# Mutations at the interface between a nanobody and a VapC toxin

The target was a VapC family toxin of a type II toxin-antitoxin system from an unclassified Alkalinema. The site was a largely helical surface of methionines, aromatic rings and a loop leucine, interspersed with polar and charged residues.

Target sequence: MSQYILDTNHLRAYEYLQPKLMAKVMAIGMSQIAITGITVEEQAQGWLKAIRSASQAPLARRAEKFGWAYGGLRMSVQMVNRFEILDFSGTSYERFLEFRRQGIRISTHDLQIAAIAIDVGGVVVTQNLRDFEQVPGLRVENWL

Starting nanobody: EVQLVESGGGLVQAGGSLRLSCVASGIDISKYIMAWYRQPPGNERDWVATIFGSFRRYADSVKGRFTVSRDNAKNTLYLQMNSLEPEDTATYYCWDFQNQIWGQGTLVTVSS

In silico complex, binder last:
Amino acid sequence: MSQYILDTNHLRAYEYLQPKLMAKVMAIGMSQIAITGITVEEQAQGWLKAIRSASQAPLARRAEKFGWAYGGLRMSVQMVNRFEILDFSGTSYERFLEFRRQGIRISTHDLQIAAIAIDVGGVVVTQNLRDFEQVPGLRVENWL
Amino acid sequence: EVQLVESGGGLVQAGGSLRLSCVASGIDISKYIMAWYRQPPGNERDWVATIFGSFRRYADSVKGRFTVSRDNAKNTLYLQMNSLEPEDTATYYCWDFQNQIWGQGTLVTVSS
């Protein structure tokens, strides 16, 4: 079964309700689209940063900024939960290590996503085609 | 059965203001992620604003000029549009993330 796996930039575009991505998601169908714990981590870190930034805002702006930051996190959780979230298994970890031994020079998080994608026979959806195309056997698309 | 009905569109001169309404039935909009989109004539649909609880986010092209809000008692979503420009001419749609439902749209024409 083919499965599309969104990278972090695509999950962010989904959270911003970007029309091009939303149209593609609707055409493909949510049952064929997944994300990973890697992308969930990266997205959550962005909202946690917004919360920390709100705590440092001038007192007069603080209540508004906290509402926005926690509201964004709350929204992000609801949007993320619409996707299947693929596991980073022991098999995926071993594949990630093998790609490193082969000298593939892309970020740790991107290589972990690639390893998961290979394990499930999926297609990585990314704007970073040049990096992901370095991974042997990996299918990639760009939906943005 | 979920329905979204937009209204409040019309012809307005550049620099003017309009308030669009989106009346929802079959869904409690206070519980869900809602958005405004627009489709300029002959172009693709663009995202305008998102609202969810206290969270609001705007497209860069409308920041500071448009305000999204909600009246929970009336189950109605609003888009207040100020300092309108000819480039804001479009059919405006409200959208329900949970059910993936669009309204029928309301036409806004901004004359120079």
């Amino acid at each position: 079964m083919s499965q599309y796996i969104l990278d972090t930039n695509h999950l962010r575009a989904y959270e911003y309700l970007q029309p091009k991505l939303m149209a593609k998601v609707m055409a493909i169908g949510m049952s064929q689209i997944a994300i990973t714990g890697i992308t969930v981590e990266e997205q959550a870190q962005g909202w946690l940063k917004a919360i920390r930034s709100a705590s440092q805002a001038p007192l007069a702006r603080r209540a508004e900024k906290f509402g926005w930051a926690y509201g964004g996190l709350r929204m992000s959780v609801q949007m993320v939960n619409r996707f299947e979230i693929l596991d980073f298994s022991g098999t995926s970890y071993e594949r990630f290590l093998e790609f490193r031994r082969q000298g593939i020079r892309i970020s740790t998080h991107d290589l972990q996503i690639a390893a998961i994608a290979i394990d499930v026979g999926g297609v990585v959806v990314t704007q970073n085609l040049r990096d992901f195309e370095q991974v042997p056997g990996l299918r990639v698309e760009n939906w943005l | 059965e979920v329905q979204l009905v937009e209204s409040g569109g019309g012809l307005v001169q550049a620099g003017g203001s309009l308030r669009l309404s989106c009346v929802a039935s079959g869904i409690d909009i206070s519980k869900y992620i809602m958005a405004w989109y627009r489709q300029p004539p002959g172009n693709e649909r663009d995202w305008v604003a998102t609202i969810f609880g206290s969270f609001r986010r705007y497209a860069d092209s409308v920041k500071g000029r448009f305000t999204v809000s909600r009246d929970n008692a009336k189950n109605t979503l609003y888009l207040q549009m100020n300092s309108l420009e000819p480039e804001d001419t479009a059919t405006y749609y409200c959208w329900d993330f949970q059910n993936q439902i669009w309204g029928q749209g309301t036409l806004v024409t901004v004359s120079s």

Residues were numbered sequentially along each chain, without an antibody scheme. All structures and binding effects were computed, and none was tested experimentally.

## 1. Q100R

The CDR3 mutation Q100R scored far below the starting design. Q100 had only grazed target M26 and R82, yet with arginine the nanobody could not be placed reliably. A positive charge may have been unwelcome beside a nonpolar methionine and another arginine.

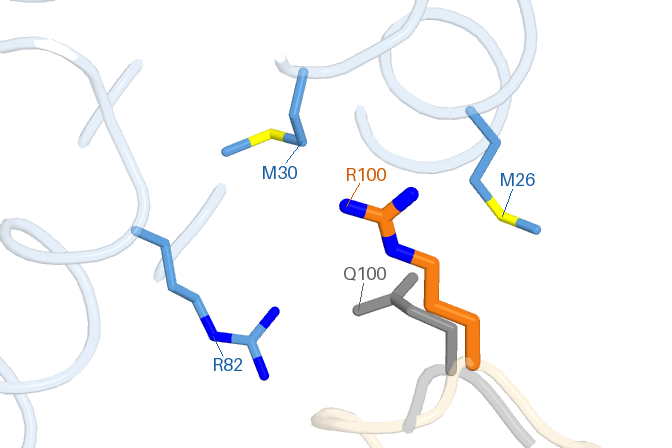
Q100R with target M26, M30 and R82, showing the old side chain in gray, the new one in orange and the target in blue. Each close-up shows one of several predicted models, with close polar atoms joined by dashes; a bond that most other predictions lack is treated as absent in the text.

## 2. F97N

With F97N in CDR3, computed binding went down sharply. F97 had rested against target Y14, L17, M79 and R82, its backbone hydrogen-bonded to R82. The variant had no dependable binding mode, probably because small, polar asparagine could not replace the ring on this largely hydrophobic patch.

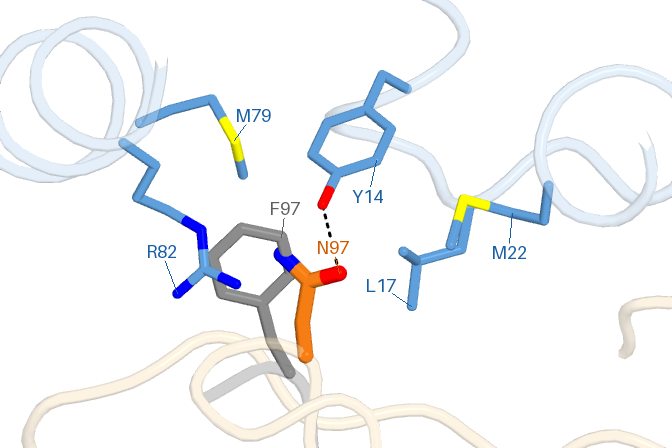
F97N with target Y14, L17, M22, M79 and R82.

## 3. T50I

The framework mutation T50I was predicted to be harmful. Threonine had touched target L17, and isoleucine reached both L17 and M75. The added nonpolar contact looked suitable and did not explain the decline.

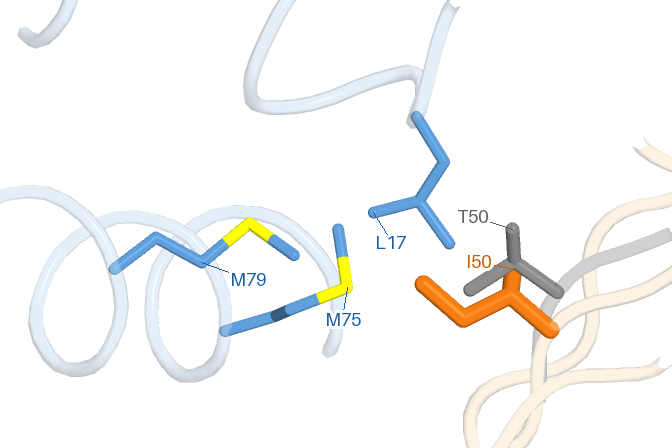
T50I with target L17, M75 and M79.

## 4. F52Y, G53K, F55A and R57T

Combining F52Y, G53K, F55A and R57T in CDR2 sent computed binding far down. F52 had lain against target R74, M75 and Q78, and F55 against target W47, W68, G71, G72 and M75. R57 had touched target Y16 and hydrogen-bonded to the backbone of target E15. No reliable complex emerged. Removing the F55 ring or placing lysine near target R74 could have contributed, but neither was isolated.

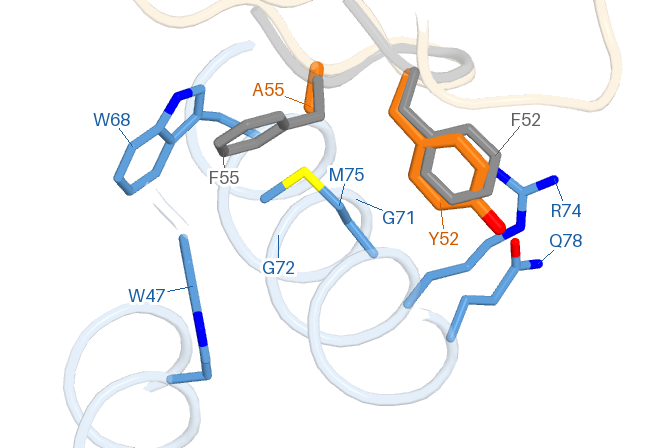
F55A and F52Y, overlaid on the earlier pose, with target W47, W68, R74, M75 and Q78.

## 5. F52V, G53P, F55L and R56L

The CDR2 set F52V, G53P, F55L and R56L scored far below the start. It removed both rings beside target M75 and changed R56, whose backbone had bonded to target W68. The resulting pose was uncertain. Smaller aliphatic groups may have filled the surface poorly, or proline may have distorted the loop.

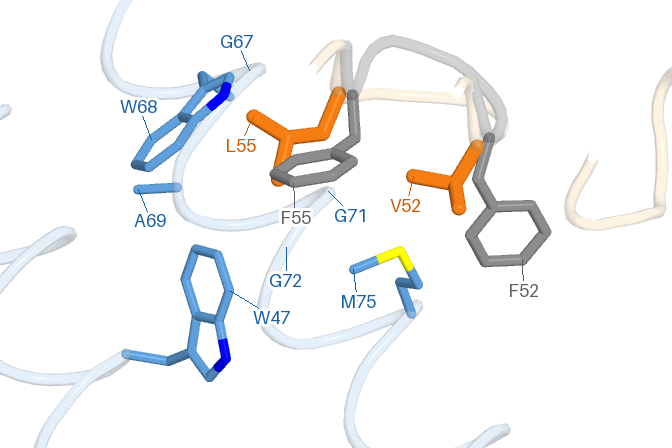
F55L and F52V, overlaid on the earlier pose, with target W47, W68, G71, G72 and M75.

## 6. G53D

G53D in CDR2 was predicted to be harmless, scoring about level with the start, which remained the best design so far. Glycine had scarcely reached target R74, whereas aspartate formed a salt bridge with it. The cost of stripping water from the charges may have offset their attraction.

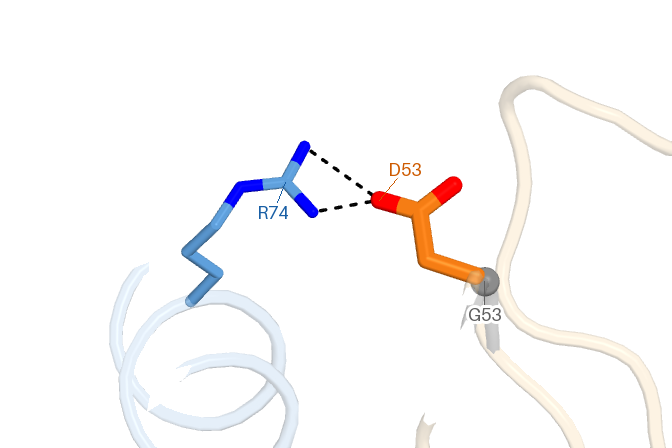
G53D with target R74.

## 7. G53E and R56T

With G53E and R56T in CDR2, computed binding went up, and both mutations were carried forward. E53 formed a salt bridge with target R74, while T56 kept the backbone hydrogen bond to target W68. Elsewhere, Q100 settled against target M26, and F97 lost its backbone bond to target R82. Glutamate's longer reach may have suited the bridge better than aspartate's, but the gain could also have come from R56T.

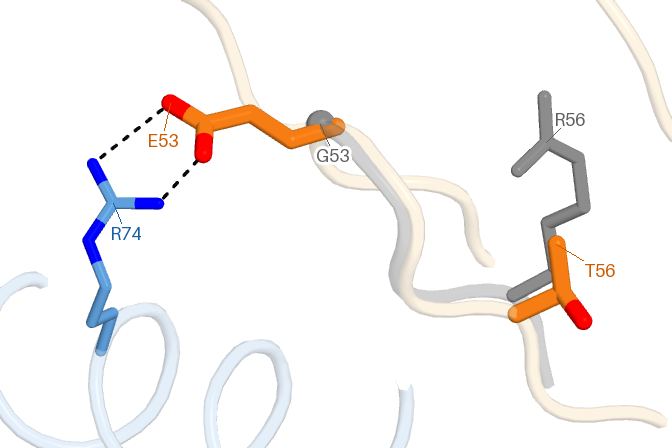
R56T and G53E with target R74.

## 8. T50I and R57N

Pairing framework T50I with R57N in CDR2 scored far below design 7, the best design so far. I50 pressed against target L17 and M75, which threonine only brushed. N57 still touched target Y16 but lost the hydrogen bond to the target E15 backbone, plausibly because it was too short. New contacts from Y37 to target L17 and S54 to target G67 did not compensate.

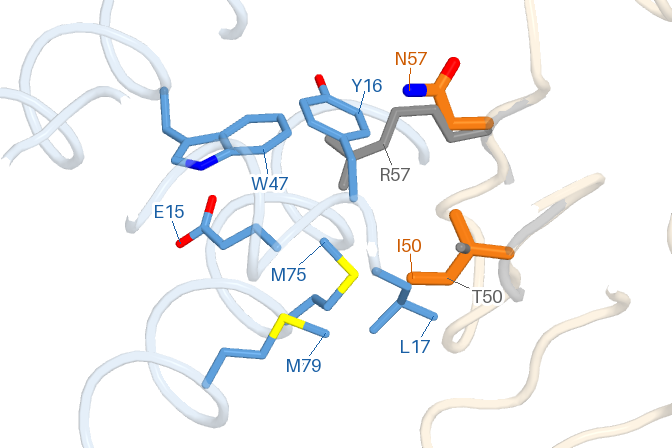
R57N and T50I with target E15, Y16, L17 and M75.

## 9. S54K and Q98G

S54K in CDR2 and Q98G in CDR3 were together predicted to be very harmful. S54 had hydrogen-bonded to the backbone of target G67, and the Q98 backbone to target R82. The variant found no convincing placement. Lysine may have crowded a close approach, or glycine may have loosened CDR3.

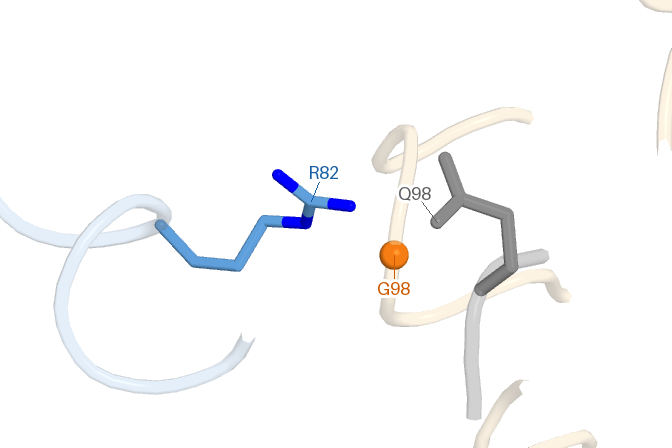
Q98G with target R82.

## 10. E53D, S54T, F55W and F97Y

Computed binding fell steeply with E53D, S54T and F55W in CDR2 and F97Y in CDR3. D53 kept the salt bridge to target R74, but T54 lost the bond to target G67. W55 retained target W68 and M75 and gained Y16, while leaving target W47, G71 and G72. Y97 gained hydrogen bonds to target Y14 and the M79 backbone but left L17.

Binder Y37, T56 and R57 also lost their hydrogen bonds to the target, suggesting that the larger rings had shifted the interface.

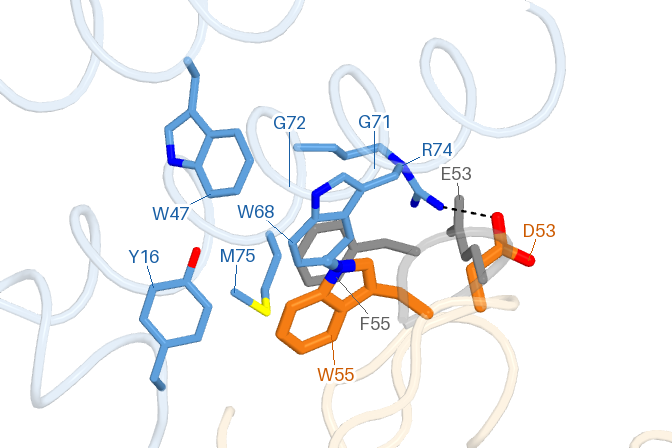
F55W and E53D with target Y16, W47, W68, G71, G72, R74 and M75.

## 11. F97Y

F97Y alone scored far below design 7. The CDR3 tyrosine again bonded to target Y14 and the M79 backbone and gave up L17. Binder W95 and W102 gained contact with target M26, but T56 and R57 lost their bonds to target W68 and E15. In this background, accommodating the hydroxyl appeared to disturb CDR2.

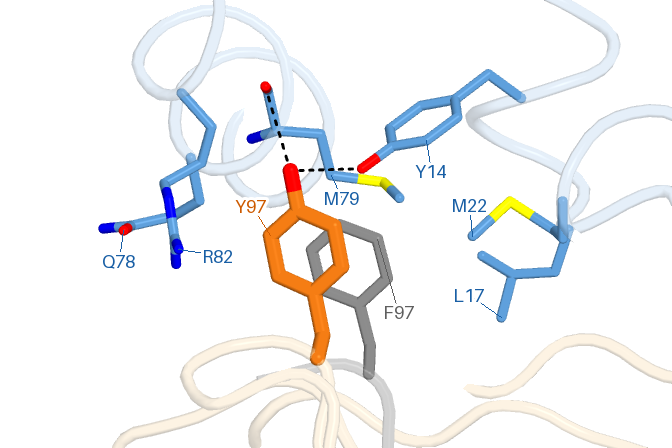
F97Y with target Y14, L17, M79 and R82.

## 12. K31D, R57M, F97Y and Q100M

The combination of K31D, R57M, F97Y and Q100M scored above design 7 and became the best design so far. In CDR3, Y97 hydrogen-bonded to target Y14, kept L17, added M22 and regained the backbone bond to R82. M100 reached target M30 as well as M26. In CDR2, M57 stayed against target Y16 but lost the E15 bond, while position 31 in CDR1 made no lasting contact before or after.

Flexible, nonpolar M100 plausibly suited the target's methionines and helped tyrosine sit differently, although no single mutation could be credited.

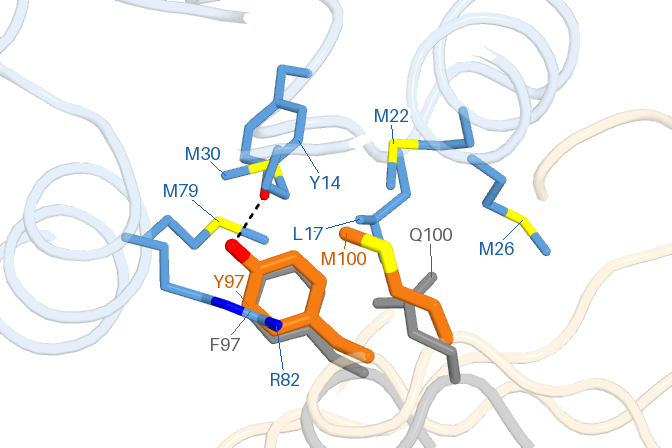
F97Y and Q100M with target Y14, L17, M22, M26, M30 and R82.

## 13. F52Y and F55W

Adding F52Y and F55W to CDR2 of design 12 drove computed binding far down. The phenylalanines had covered the target helix around G71, G72, M75 and Q78, and their replacement left no trustworthy pose. Glycines let a ring lie close to a helix, so this fit may have left little room for extra bulk or polarity.

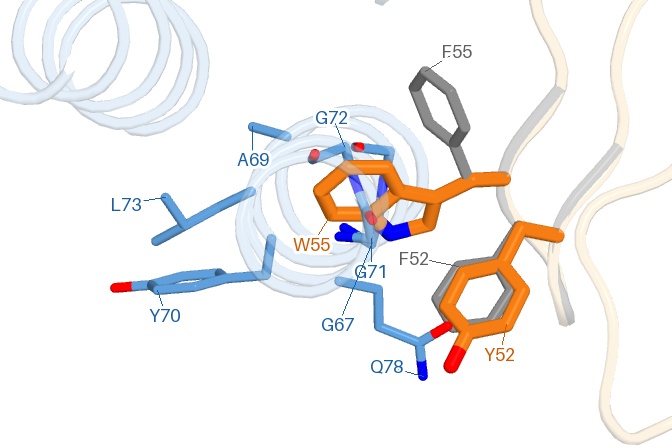
F55W and F52Y, overlaid on the earlier pose, with target W68, G71, G72 and Q78.

## 14. M57R

The CDR2 reversion M57R was predicted to be helpful relative to design 12 and was kept. Like methionine, arginine lay against target Y16, but it also restored the hydrogen bond to the target E15 backbone. Because only this residue changed, the gain pointed to the value of a long side chain ending in a hydrogen-bond donor.

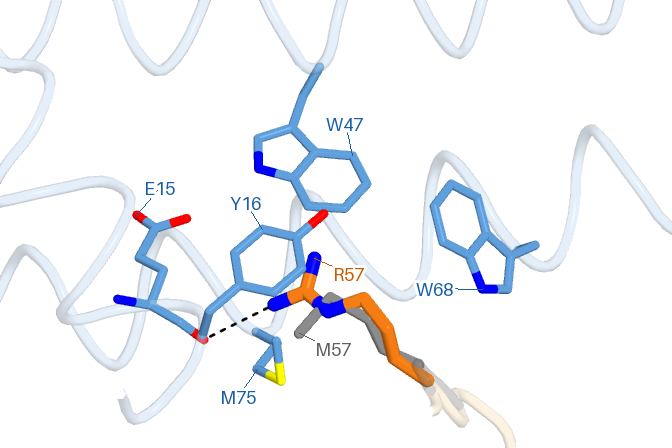
M57R with target E15, Y16, W47, W68 and M75.

## 15. F55G, R57N, W95D and Y97H

F55G and R57N in CDR2, with W95D and Y97H in CDR3, scored far below design 14. F55 had covered target G71 and G72, R57 had bonded to target E15, W95 had touched target M26, and Y97 had occupied the patch around target Y14. No credible complex remained, probably because so much nonpolar surface was removed at once.

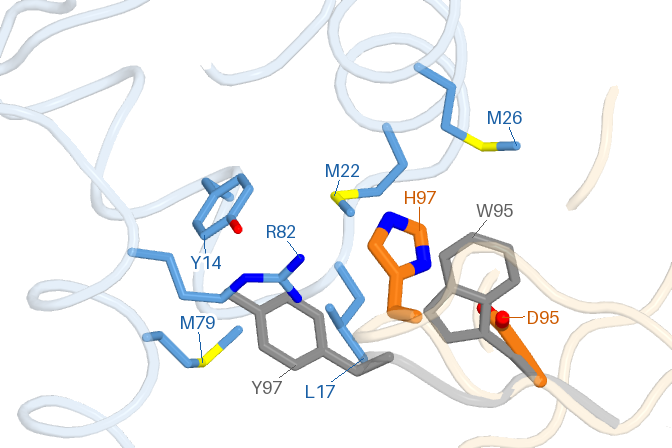
Y97H and W95D, overlaid on the earlier pose, with target Y14, L17, M22, M26, M79 and R82.

## What the predictions favored

Design 14 was the overall best. It carried K31D, G53E, R56T, F97Y and Q100M, scored far above the start and had a confidently modeled interface.

Final nanobody: EVQLVESGGGLVQAGGSLRLSCVASGIDISDYIMAWYRQPPGNERDWVATIFESFTRYADSVKGRFTVSRDNAKNTLYLQMNSLEPEDTATYYCWDYQNMIWGQGTLVTVSS

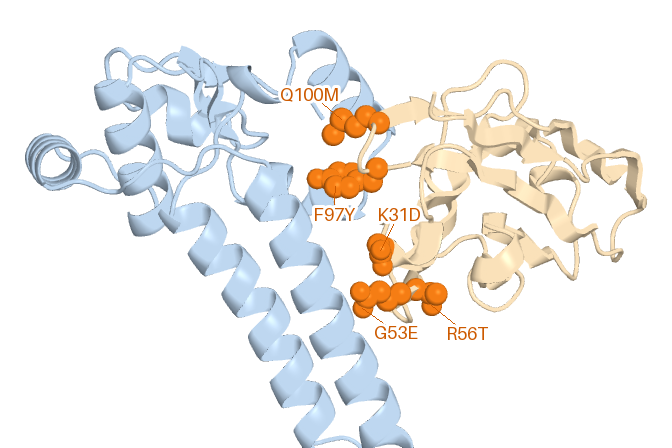
The final complex, with the target in pale blue, the binder in pale orange and side chains that differ from the start as orange spheres.

The predictions favored aromatic coverage of the target's methionine-rich surface: phenylalanines at binder positions 52 and 55 and a ring at 97, supported by I33, Y37, W47 and W95. Tyrosine at 97 succeeded only alongside D31 and M100, the latter reaching target M26 and M30. The preferred polar contacts were arginine at 57 for the target E15 backbone and glutamate at 53, introduced with T56, for target R74.

The predictions argued against arginine at 100, asparagine at 97 and isoleucine at 50, and against pairing S54K with Q98G. Every combination that replaced F52 or F55 also fared badly. Added contacts alone did not ensure better computed binding, particularly when existing hydrogen bonds were lost in exchange.